Sequence edits in a nanobody against an HTH cro/C1-type domain

Target, an HTH cro/C1-type domain-containing protein from Bacteria (the sequence may be one domain of it): MYFRRISDLRVDHDLTQRKVADYLNMNLEVYRRYEKGLREIPVWALVKLAELYHTSTDYLLGRTDNPSPPRA
Binder, the starting nanobody (VHH), 122 residues: QVQLVESGGGSVQAGGSLRLSCAASGSSSPPRRMGWYRQAPGKQRELVAAIYSSGSTRYADFVKGRFTISRDNAKNTVYLQMNSLKPEDTAVYYCKAKGYEDEDGDYIYHYWGQGTQVTVSS

A model of the two together, with the target as the first chain:
Amino acid sequence: MYFRRISDLRVDHDLTQRKVADYLNMNLEVYRRYEKGLREIPVWALVKLAELYHTSTDYLLGRTDNPSPPRA
Amino acid sequence: QVQLVESGGGSVQAGGSLRLSCAASGSSSPPRRMGWYRQAPGKQRELVAAIYSSGSTRYADFVKGRFTISRDNAKNTVYLQMNSLKPEDTAVYYCKAKGYEDEDGDYIYHYWGQGTQVTVSS
């Protein structure tokens, strides 16, 4: 399943795929497969991406158009 | 080696329309994000509109409803349809490309066009 906001936000933040893979402590090619939708991203990685981009997992998954992070 | 060539600028009276085009060449893959920025004399360059390879679009608040960004992936070309033009839209409009699918593993490339003048007279 393809989640377009994962790549869109990475490009918006000027981050290479390698930098994001390093942030997630995962192999670059594994990250590339997640970003392309060839492998489903694990929940822990999705949560870390939401933190990195200051947004919510619902936004990354396309469940909302509100980019704001959830309330603490 | 990526080159961006803008066209479609010119002079028009207020209320008129123009369509800007930006063709990208020199890359084997489409840019992940293309868009338009503008700079009026004495002002900072500002985003007008962007379109992602995903199909998502983004517009600045000041142009919402009047301008439409679109693209033709087969031609690596992005368009900006500008309707209901106002004198305050007068600026140099720049095409920008950012990120390339085959190339952004280790580096995010940024490319700018030369700019095209848009002049809106009252």

The target belongs to a family of helix-turn-helix domains best known for binding DNA. Residues are numbered sequentially along each chain as shown, not by an antibody scheme. Every structure and every binding outcome described here comes from computation; none has been measured.

The site combines a helical face, carrying Arg4, Asp8, Arg10, Val11, Asp12, Gln17 and Arg18, with a loop formed by Asp14, Leu15 and Thr16. It is strongly charged, with small nonpolar patches at Val11 and Leu15. In the starting model, the binder's CDR1 places Arg32 on target Val11, close to the like-charged Arg10, and pairs Arg33 with Asp12. In CDR2, Tyr52 and Ser54 reach Asp8, and Tyr52 also reaches Asp12. CDR3 supplies Lys98 and His110 to Asp14, Asp104 to Arg10, Asp106 to Arg18, and Ile108 to the loop.

1. The first step makes R32A/Y52K in the binder, in CDR1 and CDR2. Compared with the best design so far, here the starting design, the pair is predicted to produce much looser binding, and it is not kept. Before the edit, binder Arg32 lies on target Val11 and Tyr52 rests on Asp8 and Asp12, with a hydrogen bond to Asp12. The variant has no reliably modelled placement, so its new contacts cannot be read. The pair removes a long side chain and an aromatic ring, which may contribute, but the two edits cannot be separated.

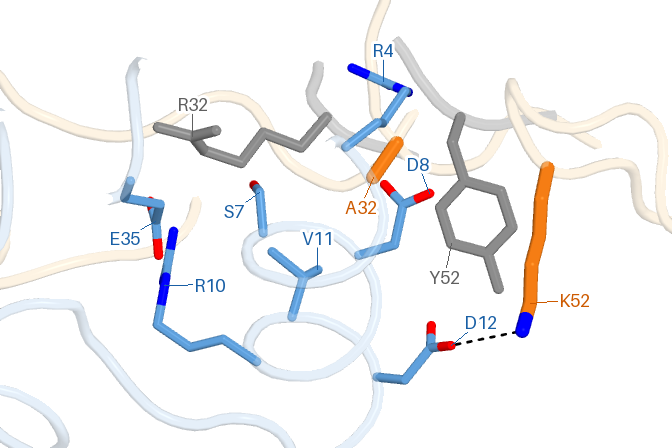
Close-up of R32A and Y52K, with the old side chains in gray, the new ones in orange and target residues, including Asp8, Val11 and Asp12, in blue. Only one of the repeated predictions is pictured each time, with dashes for its possible hydrogen bonds; the text goes by what most predictions agree on, which may be fewer bonds.

2. The second step makes S56T/I108P, in CDR2 and CDR3. The S56T/I108P variant probably binds much less strongly, and the starting design stands. Ser56 originally makes only slight contact with target Arg4 and Asp8, whereas Ile108 covers Asp14, Leu15 and Thr16. Again the model gives no dependable arrangement for the variant. Proline is more rigid than isoleucine and has a smaller nonpolar surface, so it may serve the loop poorly, though the threonine edit could also matter.

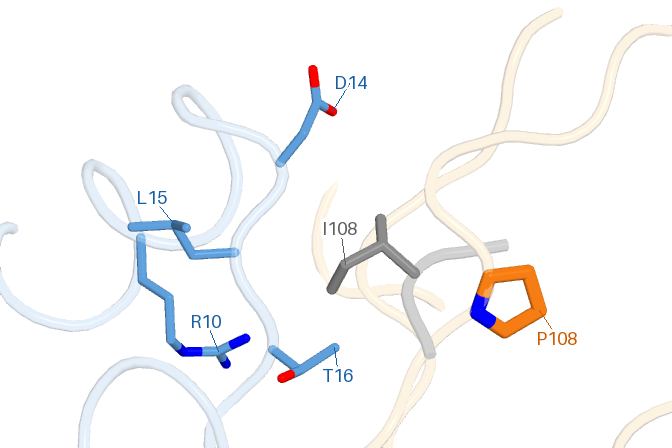
Close-up of I108P, with target residues Asp14, Leu15 and Thr16 among those drawn.

3. The third step makes R33Y/G105E, in CDR1 and CDR3. The R33Y/G105E variant — a keeper; it is predicted to bind the target better, and both edits are carried forward. Arg33 gives up its salt bridge with target Asp12, and Tyr33 only grazes Val11 and Asp12. At position 105, a backbone-to-backbone hydrogen bond with Arg18 gives way to one from the Glu105 backbone to Thr16. Ser56 gains a hydrogen bond to Asp8, while Asp104 loses its salt bridge with Arg10 and its backbone bond with Gln17. These contacts do not explain the gain, and neither edit can be credited alone.

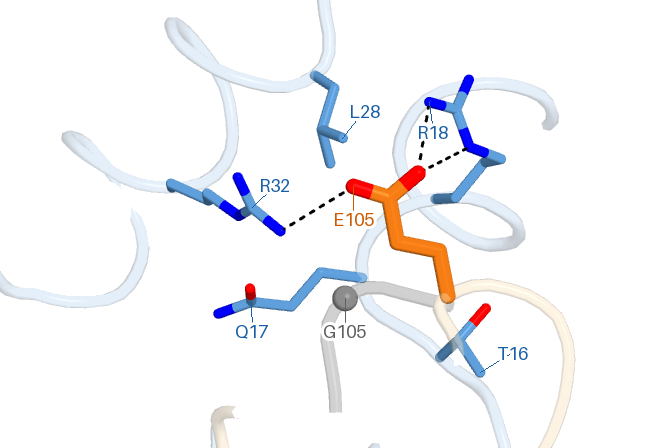
Close-up of G105E, with target residues Thr16, Gln17 and Arg18 among those drawn.

4. The fourth step makes S54W/D106M, in CDR2 and CDR3. The modeled complex suggests that S54W/D106M, versus the best design so far, loosens binding to the target, and the pair is dropped. Ser54 touches target Arg4 and bonds to Asp8; Trp54 lies against both residues but loses that bond. Asp106 exchanges a backbone hydrogen bond to Lys19 for methionine's contact with Arg18. The whole binder shifts, Tyr52 leaves Asp8, and Ser56 loses its bond there. The bulk of tryptophan in place of a small serine may contribute to the shift, but the pair leaves this open.

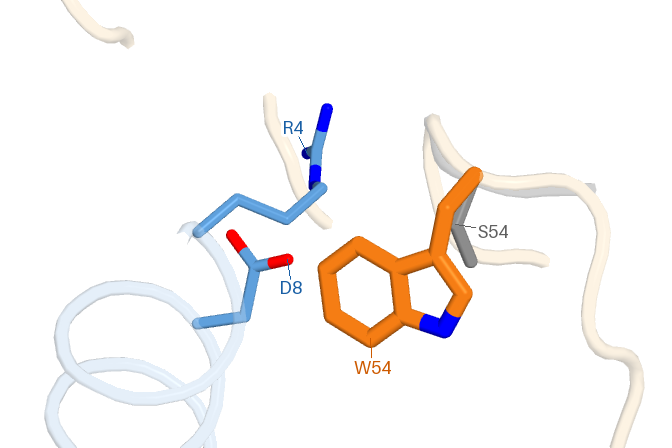
Close-up of S54W, with the old binder laid onto the new pose and target residues Arg4 and Asp8 drawn.

5. The fifth step makes D106M/I108D, both in CDR3. Compared with the best design so far, the pair is expected to produce much looser binding, and the design from the third step remains the base. Beforehand, the Asp106 backbone bonds to target Lys19 and Ile108 covers Asp14, Leu15 and Thr16. The variant cannot be placed with confidence. Asp108 would bring a negative charge to a stretch that already contains Asp14, which plausibly hurts, although D106M may share the blame.

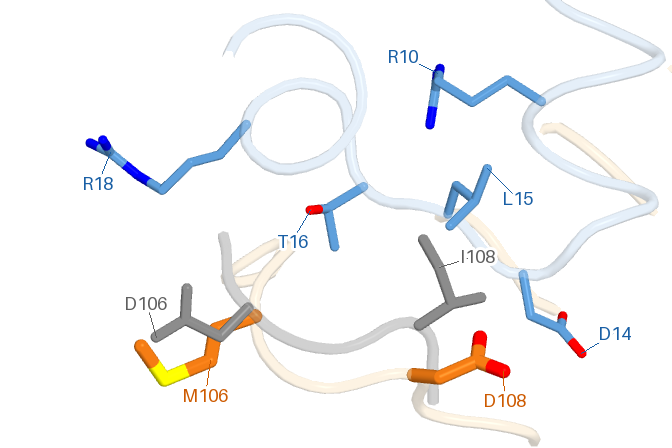
Close-up of I108D and D106M, with the variant laid onto the earlier design's pose and target residues Asp14, Leu15, Thr16 and Arg18 among those drawn.

6. The sixth step makes the single edit R32M, in CDR1. The R32M variant probably binds much more strongly, and Met32 is carried forward. Arg32 sits on target Val11 with its positive charge close to that of Arg10. Met32 keeps the contact with Val11 without the charge, and neighboring Tyr33 now rests on Val11 as well. A flexible, nonpolar side chain may simply suit this valine better; the edit alone does not show how much the lost charge matters.

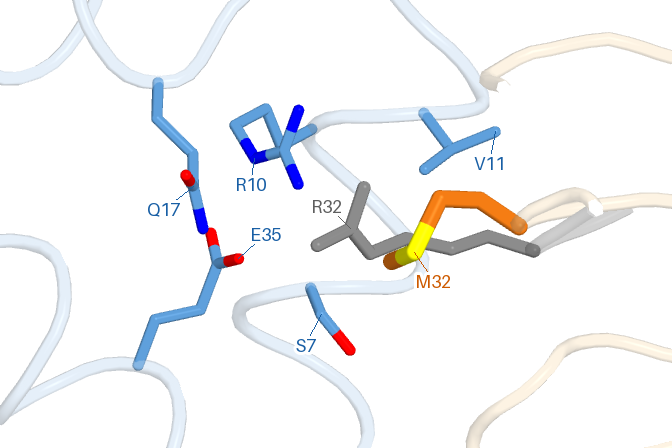
Close-up of R32M, with target residues Arg10 and Val11 among those drawn.

7. The seventh step makes G99I/D102G, both in CDR3. The G99I/D102G variant — a keeper; it is predicted to bind the target better, and both edits are carried forward. Neither position has a steady contact with the target before or after. The changes appear nearby: Tyr52 and Tyr100 settle on target Val11, and the Tyr100 side chain bonds to the backbone of Leu15. In exchange, Lys98 leaves Val11, and the backbone bonds from Glu105 to Thr16 and from Asp106 to Lys19 disappear. The benefit may therefore be indirect, through the loop's shape, but the two edits are not separated.

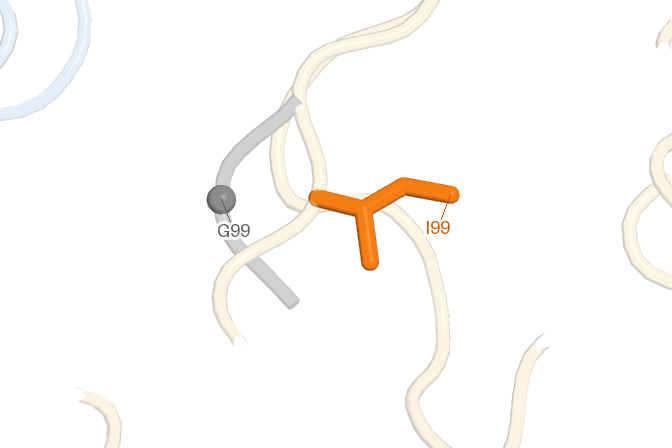
Close-up of G99I, where no target residue is close enough to be drawn.

8. The eighth step makes S54G/I108A, in CDR2 and CDR3. The modeled complex suggests that S54G/I108A, versus the best design so far, greatly loosens binding to the target, so neither edit is kept. Ser54 loses its hydrogen bond to target Asp8, and Gly54 only brushes Arg4. Ile108 covers Asp14, Leu15 and Thr16, whereas Ala108 holds no steady contact, and Asp106 no longer rests on Arg18. Both replacements are smaller and leave less to touch the target, a likely reason for the loss, though their shares are unknown.

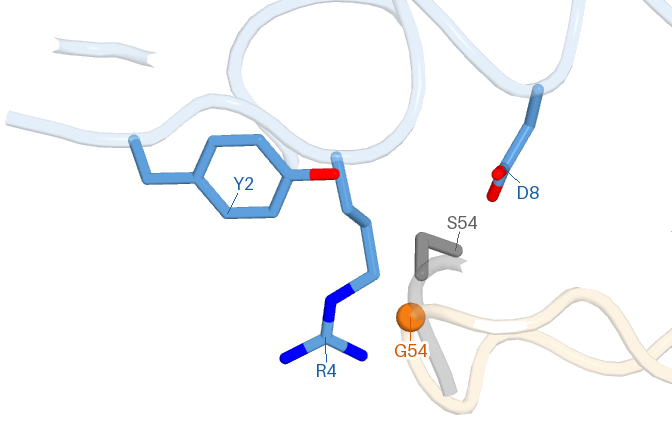
Close-up of S54G, with target residues Tyr2, Arg4 and Asp8 drawn.

9. The ninth step makes E101S/E105D, both in CDR3. Compared with the best design so far, the pair is predicted to produce looser binding, and it is dropped. Position 101 has no steady target contact with either residue. Glu105 lightly touches target Thr16, Gln17 and Arg32, while the shorter Asp105 reaches only Thr16. The larger change is at Tyr100, which leaves Val11 and Leu15, loses its bond to the Leu15 backbone, and lands on Thr16. Less nonpolar contact from that tyrosine may explain the loss, but which edit causes it is unclear.

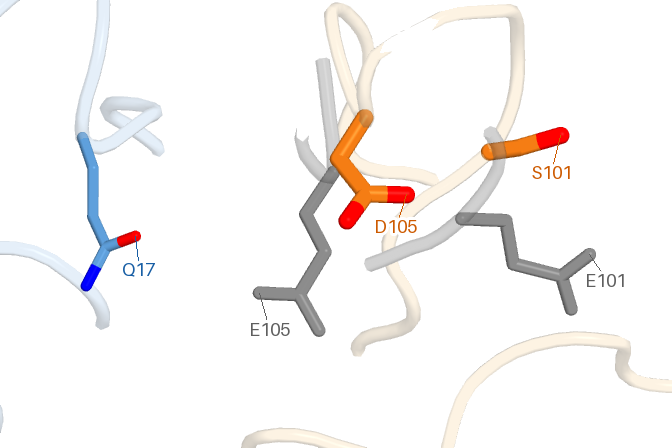
Close-up of E105D and E101S, with target residue Gln17 drawn.

10. The tenth step makes M32Q/S56L, in CDR1 and CDR2. The M32Q/S56L variant probably binds much less strongly, and the best design so far is unchanged. Gln32 still rests on target Val11, as Met32 does. Ser56, however, gives up its hydrogen bond to Asp8, and Leu56 lies on Arg4 and Asp8. A nonpolar side chain beside two charged residues is a plausible weakness, yet the polar glutamine facing valine may also count.

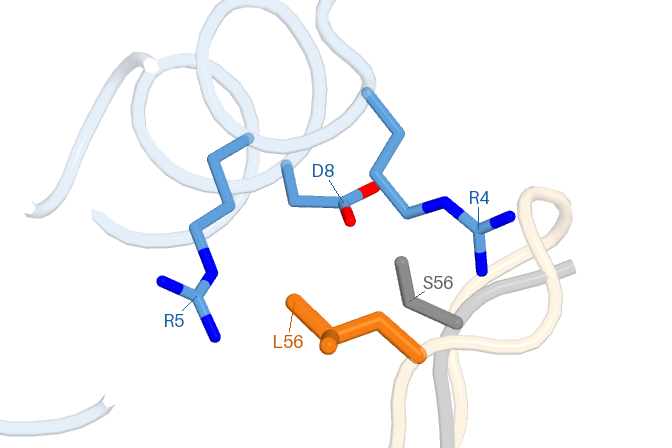
Close-up of S56L, with target residues Arg4, Arg5 and Asp8 drawn.

11. The eleventh step makes E105D/Y107E, both in CDR3. The E105D/Y107E variant — no gain, no loss, by prediction; the best design so far is retained without these edits. Asp105 keeps light contact with target Thr16 and Arg32 but not Gln17, and Glu107 grazes Thr16 where Tyr107 had no steady contact. Ser54 gains contact with Tyr2 and Tyr100 with Thr16, while Ile108 loses Leu15 and Thr16. These small gains and losses may roughly cancel. Asp105 keeps the negative charge of Glu105.

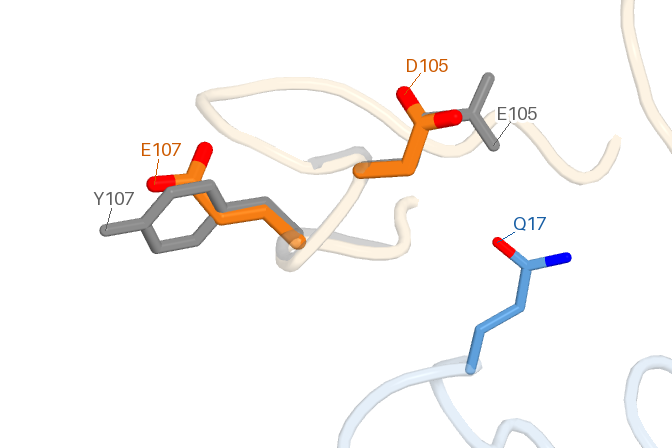
Close-up of E105D and Y107E, with target residue Gln17 drawn.

12. The twelfth step makes M32K alone, in CDR1. The modeled complex suggests that M32K, versus the best design so far, does not change binding to the target, and Met32 stays. Lys32 rests on target Val11 just as Met32 does, although Tyr52 loses its own contact there. Lysine's long hydrocarbon stem can probably cover the valine much as methionine does. A positive charge at this position is therefore not enough, by itself, to weaken the predicted binding.

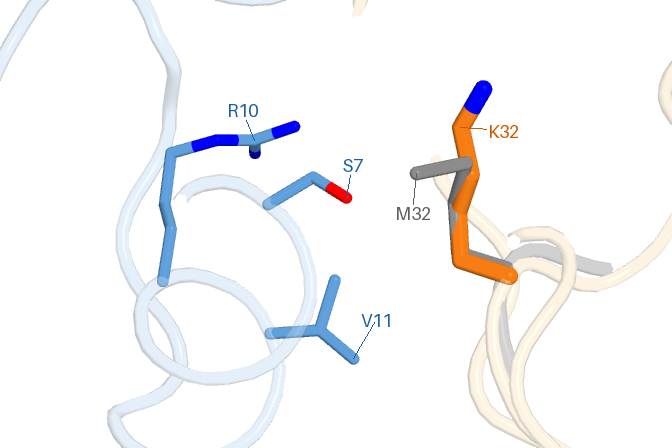
Close-up of M32K, with target residues Ser7, Arg10 and Val11 drawn.

13. The thirteenth step makes D106Y alone, in CDR3. Compared with the best design so far, it is predicted to produce much looser binding, and Asp106 is kept. Asp106 both touches target Arg18 and forms a salt bridge with it; Tyr106 retains the touch but not the charge pairing. Tyr100 also leaves Val11 and Leu15 for Thr16 and the backbone of Gln17, while Glu105 gains a salt bridge with target Arg32. Losing the negative charge opposite Arg18 is a likely cause, since tyrosine is neutral.

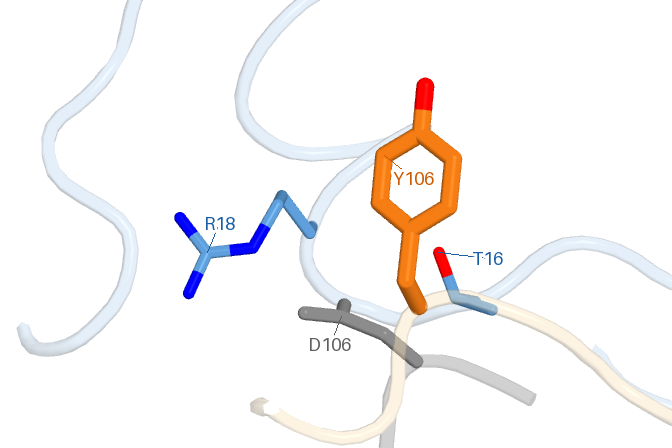
Close-up of D106Y, with target residues Thr16 and Arg18 drawn.

14. The fourteenth step makes M32K/S53L, in CDR1 and CDR2. The M32K/S53L variant probably binds as strongly, and the best design so far is retained without either edit. Lys32 again covers target Val11, and Tyr52 again loses contact with it. Position 53 has no steady target contact as serine or as leucine. That would fit a position with little direct part in binding.

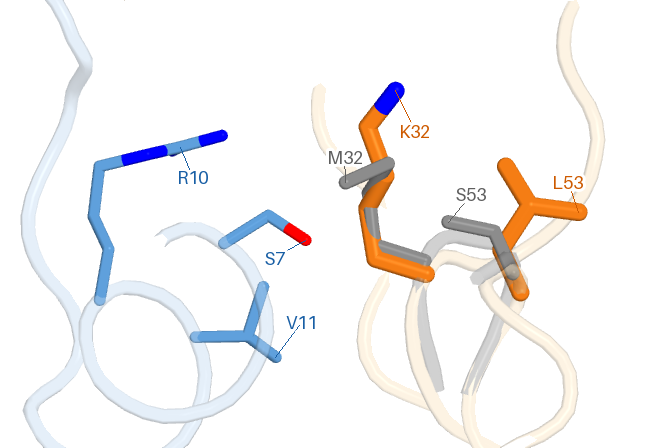
Close-up of M32K and S53L, with target residues Ser7, Arg10 and Val11 drawn.

15. The fifteenth step makes R58Y/Y100D, in CDR2 and CDR3. The R58Y/Y100D variant — a drop; it is predicted to bind the target much worse. Arg58 loses its hydrogen bond to target Tyr59, and Tyr58 finds no steady replacement. Tyr100 gives up Val11, Leu15 and its bond to the Leu15 backbone, leaving Asp100 with slight contact at Thr16. Asp104 also loses its salt bridge with Arg18, its contact with Leu28 and its backbone bond to Arg32. New contacts, from Ser54 to Tyr2 and from the Asp106 backbone to Lys19, do not compensate. A small, charged aspartate is probably a poor substitute for an aromatic ring on nonpolar residues, but R58Y may add to the loss.

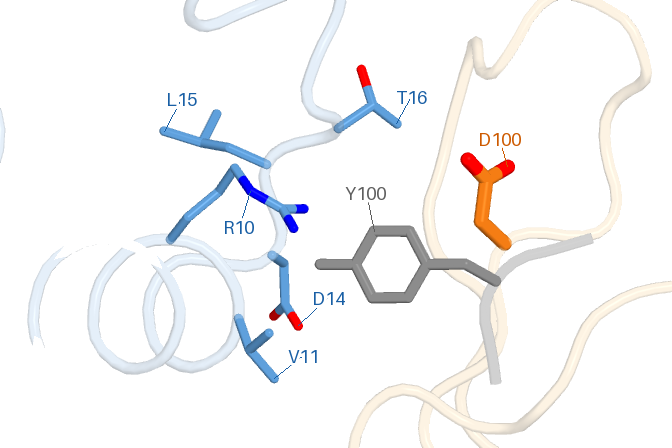
Close-up of Y100D, with target residues Val11, Leu15 and Thr16 among those drawn.

16. The sixteenth step makes Y52H/D106T, in CDR2 and CDR3. The modeled complex suggests that Y52H/D106T, versus the best design so far, loosens binding to the target, and both edits are dropped. His52 keeps the contacts with target Asp8 and Val11 and the bond to Asp12, and adds a bond to the Asp8 backbone. Thr106, by contrast, loses both the contact and the salt bridge with Arg18, and only grazes Thr16. Ser56 gains a bond to Arg4, and Tyr100 a contact with Thr16. The missing charge opposite Arg18 is the likelier reason, though the histidine is not cleared.

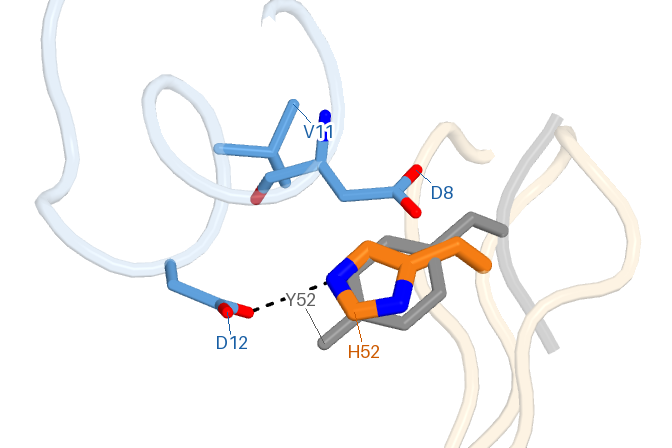
Close-up of Y52H, with target residues Asp8, Val11 and Asp12 drawn.

17. The seventeenth step makes M32K/Y107E, in CDR1 and CDR3. Compared with the best design so far, the pair is expected to produce equivalent binding, and neither edit is carried forward. Lys32 keeps the contact with target Val11, while Tyr52 loses its own. Position 107 has no steady target contact as tyrosine or as glutamate, so its identity may matter little here.

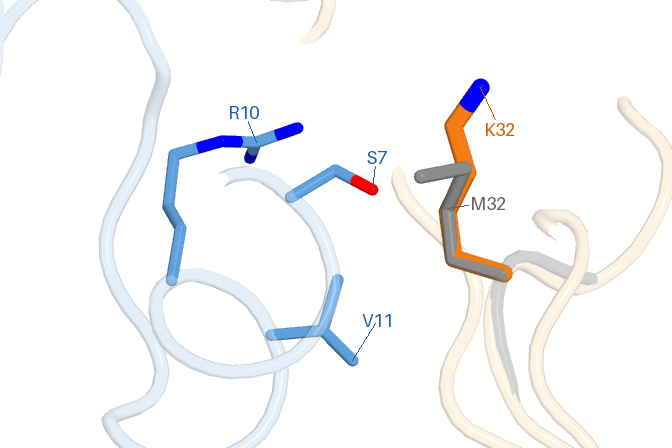
Close-up of M32K, with target residues Ser7, Arg10 and Val11 drawn.

18. The eighteenth step makes S54D/Y100H, in CDR2 and CDR3. The S54D/Y100H variant probably binds much less strongly, and the best design so far stands. Ser54 exchanges its bond to target Asp8 for a bond and contact with Tyr2, and Asp54 now sits close to the like-charged Asp8. His100 bonds to Arg10 but gives up Val11, Leu15 and the bond to the Leu15 backbone. Asp104 loses Leu28 and its salt bridge with target Arg32. Repulsion between the two aspartates may contribute, as may the lost tyrosine; the pair does not divide the effect.

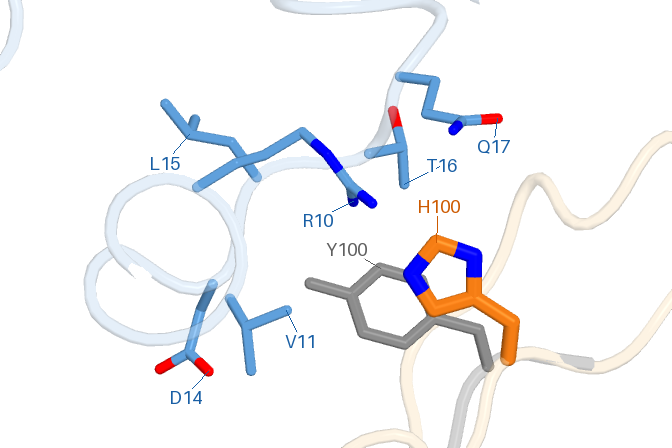
Close-up of Y100H, with target residues Arg10, Val11 and Leu15 among those drawn.

19. The nineteenth step makes M32I alone, in CDR1. The M32I variant — a drop; it is predicted to bind the target worse, and Met32 remains. Ile32 still rests on target Val11, but Tyr100 loses Val11, Leu15 and its bond to the Leu15 backbone. Isoleucine is as nonpolar as methionine but shorter and branched, so shape probably matters here as well as polarity.

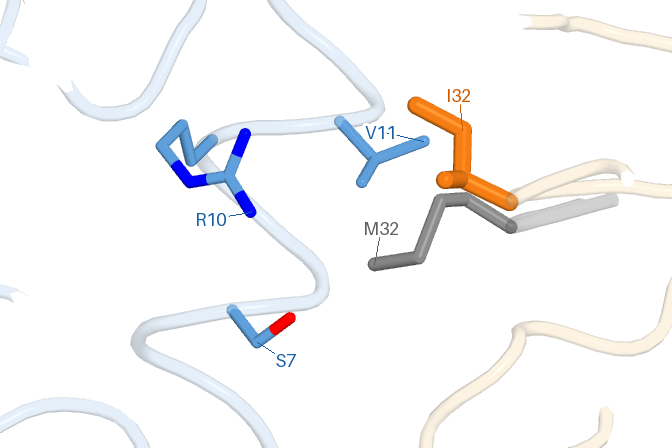
Close-up of M32I, with target residues Ser7, Arg10 and Val11 drawn.

The overall best is therefore the design reached at the seventh step. It carries R32M, R33Y, G99I, D102G and G105E, and is predicted to bind far better than the starting design.

Final binder: QVQLVESGGGSVQAGGSLRLSCAASGSSSPPMYMGWYRQAPGKQRELVAAIYSSGSTRYADFVKGRFTISRDNAKNTVYLQMNSLKPEDTAVYYCKAKIYEGEDEDYIYHYWGQGTQVTVSS

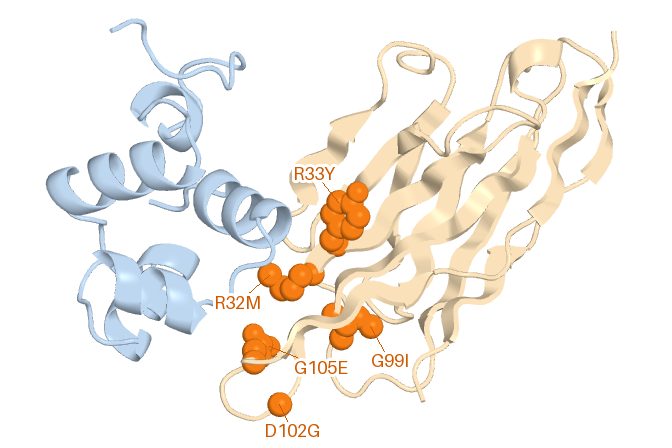
The whole final complex, with the target in pale blue, the binder in pale orange and the side chains that differ from the start as orange spheres.

What this target wants from a binder, so far as the predictions show, is nonpolar cover over Val11 and Leu15, set among well-matched charges and hydrogen bonds. At binder position 32, the predictions favor a long, flexible, unbranched side chain on Val11. Methionine and lysine serve equally, isoleucine is worse and arginine far worse, so neither charge nor greasiness alone decides the matter. Tyr100 belongs over Val11 and Leu15: aspartate and histidine both appear in much weaker pairs, though never alone.

Position 106 calls for an acid facing target Arg18. The tyrosine edit shows this by itself, and the weaker pairs containing methionine or threonine agree. Asp104, never edited, complements Arg18 and Arg32 in the final model. Ile108 appears to suit the loop from Asp14 to Thr16, since proline, aspartate and alanine all fall in much weaker pairs. Facing Asp8, small hydroxyl-bearing serines at 54 and 56 look safest. Larger, smaller or acidic replacements at 54, and threonine or leucine at 56, come only in losing pairs, so this remains a cautious preference. Tyr52 touches Asp8, Val11 and Asp12, but its own importance is not isolated.

Lys98 and His110 meet Asp14 in the final model but are untested by substitution. Positions 53 and 107 seem tolerant, having changed only in pairs with no predicted effect. Positions 99 and 102 show that residues without target contact can still accompany a gain. The main things to avoid are losing the acid opposite Arg18, adding negative charge near Asp8 or Asp14, and disturbing Tyr100.